Target, a PadR N-terminal domain-containing transcription regulator from Candidatus Bathyarchaeota: MGEKRNIVDLKLPEDSQSKFLRNIVRGLSNSIVLWILNKKPSCGYEIVKEIKRLTNHKLPTSVVYPILYGLEEDKFIKSSWKKRGKRYAKYYFLTKRGKNLLSHVRELFRRPLKEVIKELIHEEEK

Starting design, an 88-residue minibinder: MIKVTITVYKSGKVKVEVEDIDGEESEEDFEEVEDLAMGIAYDIYRELKRAGEFSEELVEKLAKKARELMAGVEGVLFEFKVSEEDEQ

Folding the sequences together gives this model.
Amino acid sequence: MGEKRNIVDLKLPEDSQSKFLRNIVRGLSNSIVLWILNKKPSCGYEIVKEIKRLTNHKLPTSVVYPILYGLEEDKFIKSSWKKRGKRYAKYYFLTKRGKNLLSHVRELFRRPLKEVIKELIHEEEK
Amino acid sequence: MIKVTITVYKSGKVKVEVEDIDGEESEEDFEEVEDLAMGIAYDIYRELKRAGEFSEELVEKLAKKARELMAGVEGVLFEFKVSEEDEQ
Repeated sequence: MGEKRNIVDLKLPEDSQSKFLRNIVRGLSNSIVLWILNKKPSCGYEIVKEIKRLTNHKLPTSVVYPILYGLEEDKFIKSSWKKRGKRYAKYYFLTKRGKNLLSHVRELFRRPLKEVIKELIHEEEK
Repeated sequence: MIKVTITVYKSGKVKVEVEDIDGEESEEDFEEVEDLAMGIAYDIYRELKRAGEFSEELVEKLAKKARELMAGVEGVLFEFKVSEEDEQ
């Protein structure tokens, strides 16, 4: 039996990998929501449609609405009920605090992350 | 006909059910009603969380607001329930 010190077999649990990837996608979705609202105040239905149009993927309501709730809890967005035809819809608006956050997100992608992303998506030769 | 049920538990949990009960609504109409229901439910959840404790007076106010937002929505049956806590 001996021991020890051989090869370290690093194998991530499947649910840990899924959680990690989901957090990346969720973080990108937060930024996309801020960007959508910076262009135009929107209701949840319109946000879901716009994400589908931009990414070719329909995010489930179980992902989108918790994002909106969390952003509102942290005061990056605010909401107001408005009539849309014969129905009410809850419209979301980017706050000054949310605009500032989006500006920092843009700088993050422009400076430190630009080079990281460039390296991350570049496959080394051989 | 779309049935929307919002259930508030004394624990402060909020449950939302949206069902196209006869299959006659368009996907767009269903999604718009779902969006409305989710907006109402998260408003209720936020207010219950702020209050910290169950209050019959608060819940009656929230139910009244929910009914106002759902008023006049054609093809929708809306039900607001208050239930004893039966979850962890």

The target site ran from Gly44, Tyr45 and Val48, through a helical face bearing Thr61, Tyr65, Tyr69, Glu72 and Glu73, to strands carrying Trp81, Arg87, Tyr88, Lys90 and Tyr92. Lys58 sat in a nearby loop. The binder lay across it mainly with its first helix. All structures and binding changes described here were computed, and none was measured.

## Design 1: D35I/E68L

D35I/E68L was predicted to be strongly deleterious. Asp35, in the binder's first helix, had hydrogen-bonded to target Tyr65 and the backbone of Gly44 and Tyr45. Isoleucine added packing against Val48 and Thr61 but kept only a backbone hydrogen bond to Tyr65, and the binder shifted. Position 68 only grazed target Tyr88 either way, so position 35 was the likelier cause.

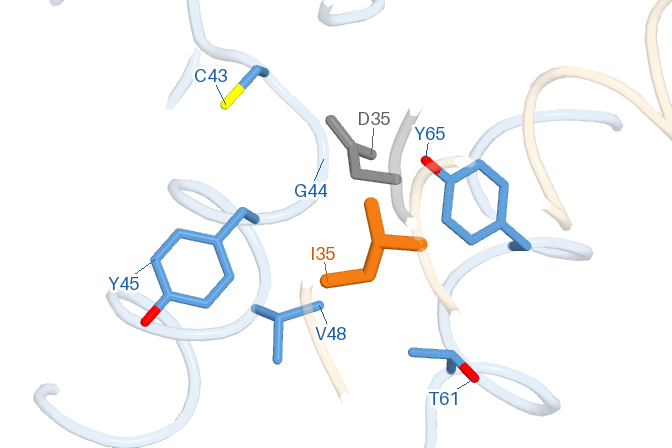
D35I beside target Gly44, Tyr45, Val48, Thr61 and Tyr65, with the old side chain gray, the new one orange and the target blue. Only one of the repeated predictions is pictured each time, with dashes for its possible hydrogen bonds; the text counts only contacts that most of the models share.

## Design 2: D35Y

D35Y was expected to reduce affinity sharply. The ring packed against the same target residues as isoleucine, but replaced none of the aspartate's hydrogen bonds, and the pose moved. Extra packing apparently could not make up for those polar contacts.

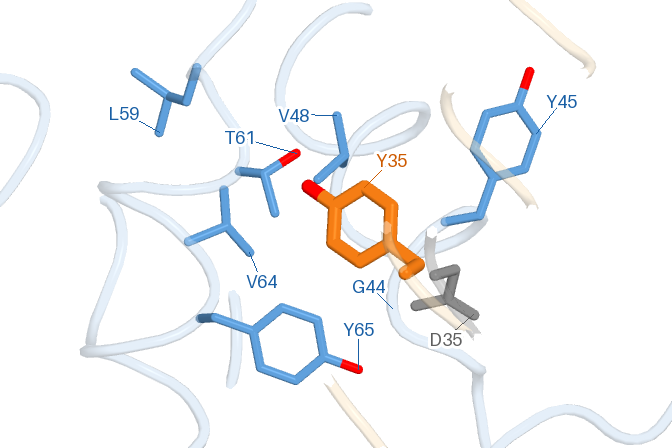
D35Y with target Gly44, Tyr45, Val48, Thr61 and Tyr65.

## Design 3: E31D

E31D was predicted to be neutral. The shorter acid still lay against target Tyr45 and formed the salt bridge with Lys58. The starting design remained the current lead.

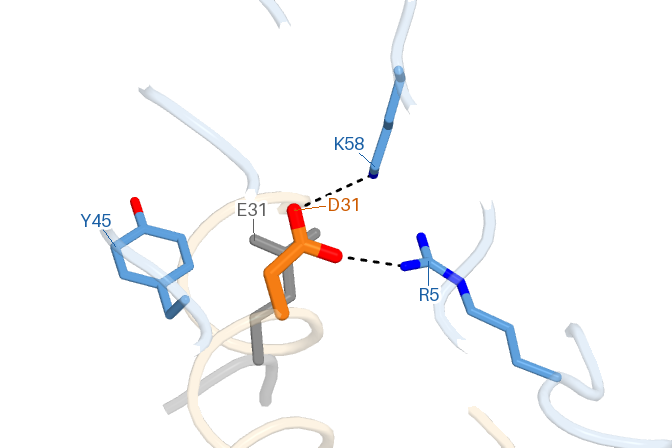
E31D with target Tyr45 and Lys58.

## Design 4: L69E

With L69E, the design was less likely to bind, by the model. Leu69, in the binder's second helix, had rested on target Trp81 and Tyr88. Glutamate made no lasting contact, and binder Leu36 also lost Tyr88, suggesting that this aromatic patch needed a hydrophobic partner.

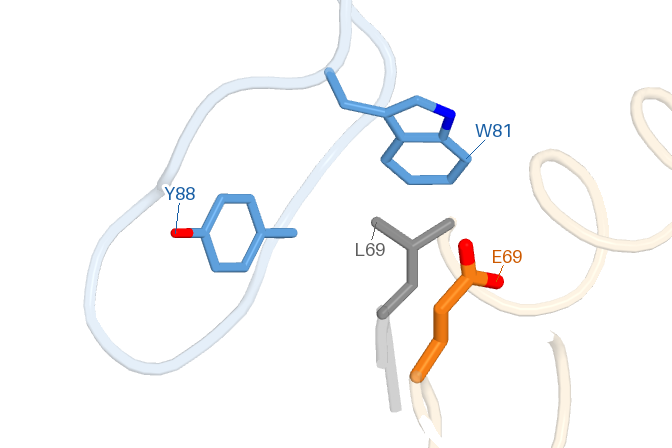
L69E with target Trp81 and Tyr88.

## Design 5: D35P

D35P was predicted to be highly deleterious. Proline still touched target Gly44, Tyr45 and Tyr65, but its side chain cannot hydrogen-bond, and it may have strained the helix. The binder shifted, gaining a salt bridge from its Glu74 to target Lys86 while its Leu36 left Tyr88.

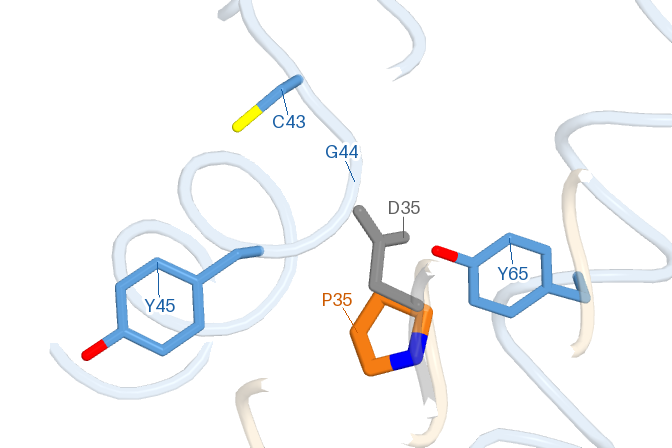
D35P with target Gly44, Tyr45 and Tyr65.

## Design 6: E31I/R46N

E31I/R46N was expected to reduce affinity greatly. Binder Arg46 had lain against target Tyr69 and paired with Glu72 and Glu73, whereas the short, neutral asparagine held none of them. Ile31 kept target Tyr45 but lost the Lys58 salt bridge, and the pose changed. Both ends of the contact strip thus lost charge pairs, and the two effects could not be separated.

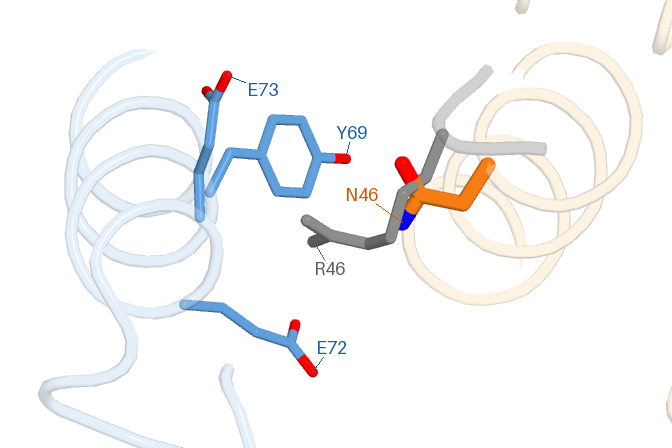
R46N with target Tyr69, Glu72 and Glu73.

## Design 7: E32Q

E32Q was predicted to be beneficial and became the current lead. Binder residue 32 stayed against target Tyr45, while its salt bridge with Arg87 became a hydrogen bond. The contacts did not clearly explain the gain.

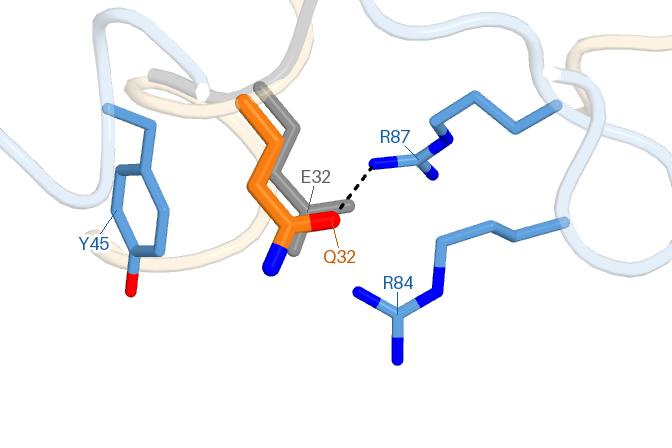
E32Q with target Tyr45, Arg84 and Arg87.

## Design 8: D35H/Y45K

D35H/Y45K was expected to enhance affinity, and both changes were carried forward. His35 reached target Val48 and Thr61, as isoleucine and tyrosine had, but also hydrogen-bonded to Tyr65 and the Tyr45 backbone. This blend of packing and polarity plausibly suited the pocket, though neither change was tried alone. Binder Lys45 lay on target Tyr69, like the tyrosine it replaced. In the shifted pose, binder Glu34 and Met38 gained contacts with target Thr61, and binder Tyr42 with Pro66.

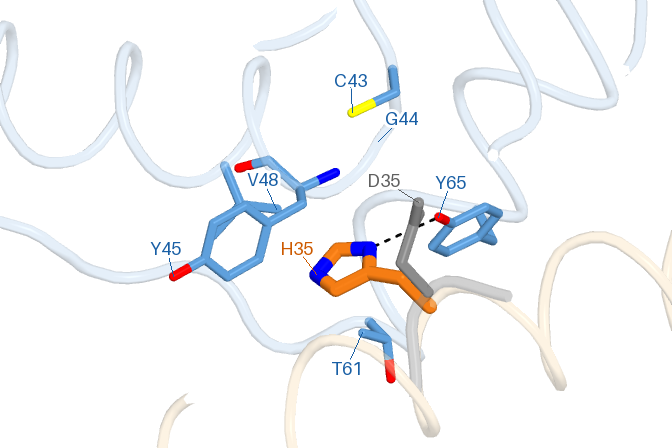
D35H with target Gly44, Tyr45, Val48, Thr61 and Tyr65.

## Design 9: K45W

K45W made the design far less likely to bind, by the model. Tryptophan still packed on target Tyr69, but binder Lys49 traded its salt bridge with Glu73 for a hydrogen bond to Tyr69. Bulk may have disturbed this neighbor, though the contacts hardly accounted for so large a drop.

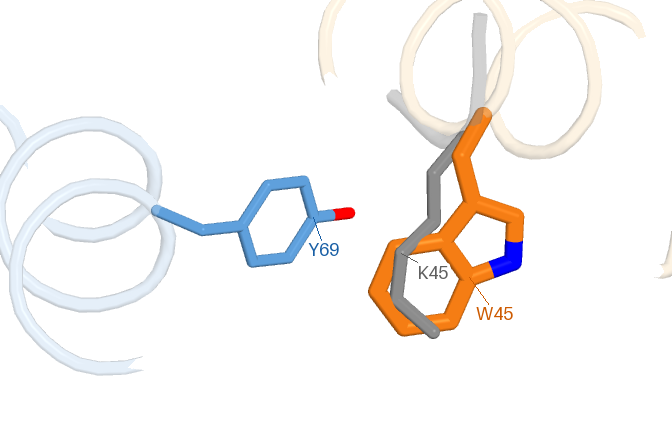
K45W with target Tyr69.

## Design 10: Q32E/V33I

Q32E/V33I was predicted to be neutral. The restored binder Glu32 formed salt bridges with target Arg84 and Arg87, and Ile33 merely brushed Arg87. Those charge pairs brought no net gain, and the earlier advantage of glutamine may have depended on its surroundings. The current lead kept Gln32.

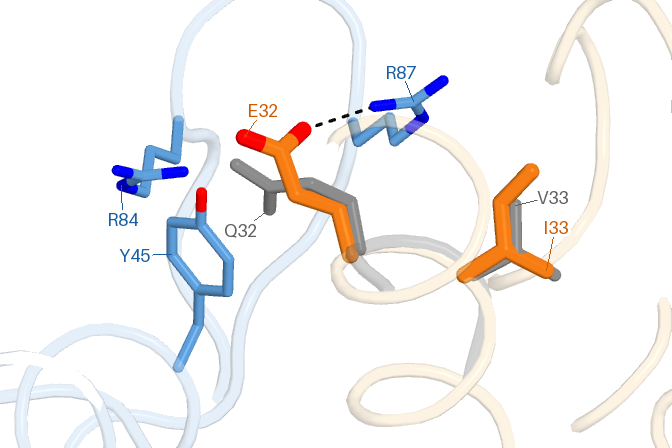
Q32E/V33I with target Tyr45, Arg84 and Arg87.

## Design 11: D29S

D29S was expected to leave affinity about the same. Binder Asp29 had paired with target Arg87 at the start but scarcely reached it in the current lead, so serine, which made no stable contact, gave up little.

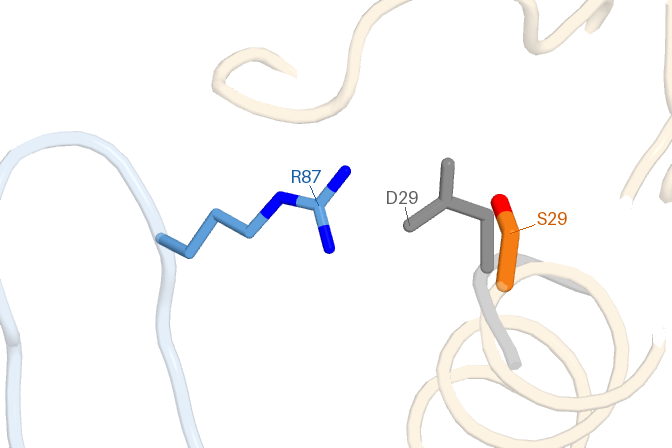
D29S with target Arg87.

## Design 12: H35W/Y42M

H35W/Y42M was predicted to be deleterious. Trp35 extended the packing to target Val64 and Leu68 but lost the histidine's hydrogen bonds. Met42 kept target Tyr65 and Tyr69, exchanging Pro66 for Leu68 and Tyr92, and the binder moved. Either change could have been responsible, although the result matched the earlier losses of polar contacts at position 35.

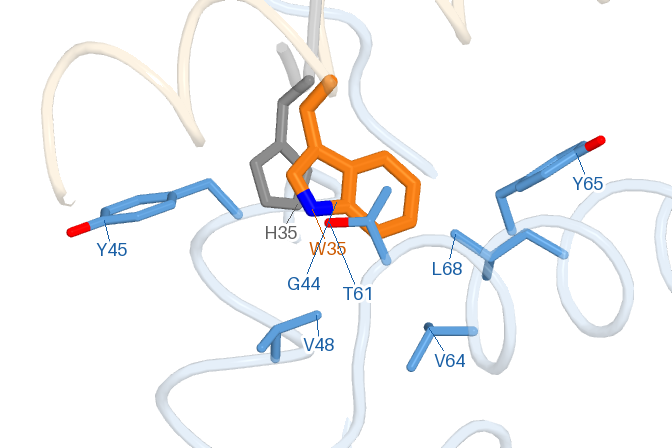
H35W with target Gly44, Tyr45, Val48, Thr61, Val64, Tyr65 and Leu68.

## Design 13: G39D

G39D was expected to enhance affinity and joined the current lead. Gly39, in the middle of the binder's contact strip, had made almost no contact. Aspartate hydrogen-bonded to target Tyr65 and Tyr92 and packed against Trp81 and Lys90, while binder Asp43 gained packing on Trp81. The acid probably filled a gap where tyrosine hydroxyls and a nearby positive charge could accommodate it.

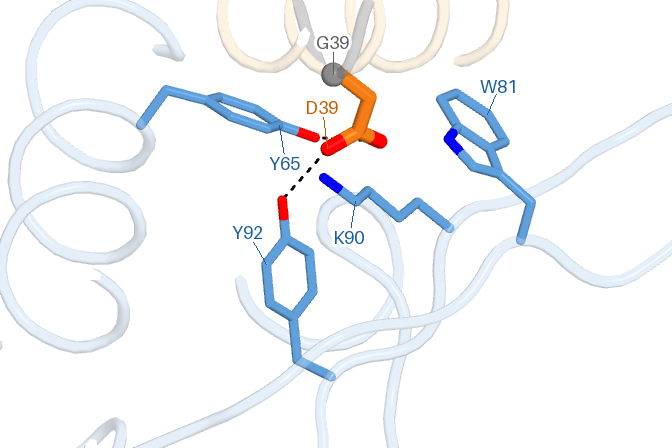
G39D with target Tyr65, Trp81, Lys90 and Tyr92.

## Design 14: E31V/Y42R

By the model, E31V/Y42R was much less likely to bind. Val31 lost the salt bridge with target Lys58. Arg42 kept target Tyr69 and paired with Glu73, but abandoned Tyr65 and Pro66 and came near the like-charged Lys90. As the pose shifted, binder His35 lost target Tyr45 and Val48, so the damage seemed to spread beyond the changed positions.

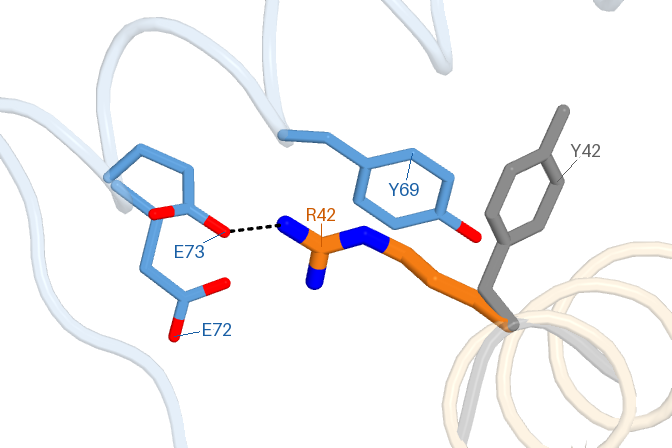
Y42R with target Tyr69, Glu72 and Glu73, the old binder laid onto the new pose.

## Design 15: E31L

E31L was predicted to be neutral. Leucine packed against target Tyr45 and Lys58 without a salt bridge, and binder Glu28 gained a hydrogen bond to that tyrosine. The charge at position 31 therefore looked dispensable. This pointed toward R46N and Y42R in the earlier paired losses, although isoleucine and valine, which favor helices less than leucine, may have contributed.

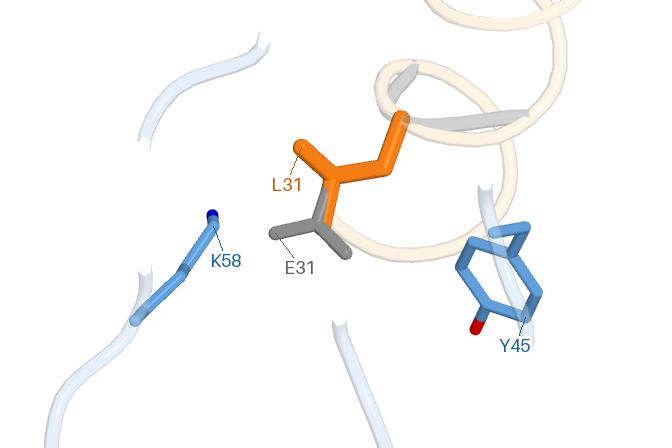
E31L with target Tyr45 and Lys58.

## Design 16: E28I/G72V

E28I/G72V was expected to reduce affinity. Binder residue 28 went from grazing target Tyr45 to grazing Arg87. Val72, in a binder loop, gained packing on target Tyr88, and the pose shifted. The contacts did not explain the loss, though the loop may have needed glycine's flexibility.

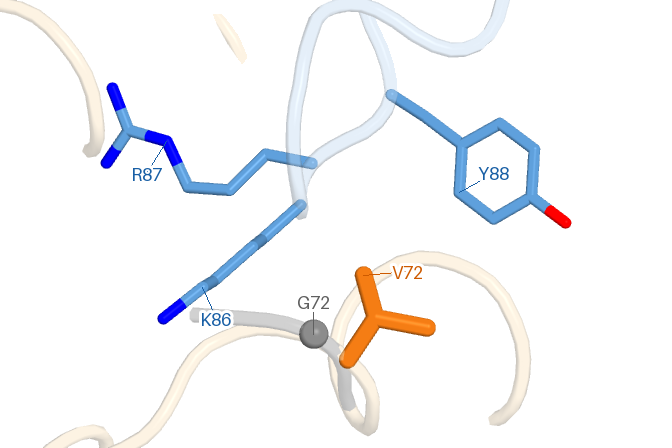
G72V with target Lys86, Arg87 and Tyr88.

## Overall result

Design 13 was the best overall, carrying E32Q/D35H/G39D/Y45K. Its interface was modelled with confidence, and it was predicted to be far more likely to bind than the starting design.

Final sequence: MIKVTITVYKSGKVKVEVEDIDGEESEEDFEQVEHLAMDIAYDIKRELKRAGEFSEELVEKLAKKARELMAGVEGVLFEFKVSEEDEQ

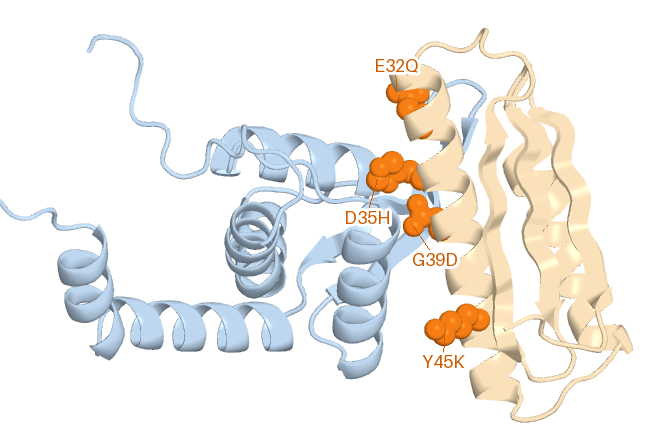
The final complex, with the target pale blue, the binder pale orange and the side chains that differ from the start as orange spheres.

## What the predictions favor

The predictions favored a binder helix with hydrogen-bonding side chains at its center. Position 35 did best with histidine, which both packed and bonded around target Tyr45 and Tyr65; designs with isoleucine, tyrosine, proline or tryptophan there all fell back. Position 39 favored aspartate over glycine, linking target Tyr65 and Tyr92.

Around this center, the preferred design kept binder Tyr42 on target Tyr65, Pro66 and Tyr69, and binder Asp43 on Trp81 and Lys90. Binder Arg46 and Lys49 met the acidic patch of target Glu72 and Glu73, while binder Leu36, Ile40 and Leu69 gave target Trp81 a hydrophobic cover. Binder positions 29 and 31 were more forgiving, and position 32 leaned toward glutamine, though not consistently.

The predictions argued against an acid at binder position 69, tryptophan at 45, and trading the hydrogen bonds at 35 for packing alone. Replacing binder Tyr42, Arg46 or Gly72 also looked risky, although each was changed only as part of a pair.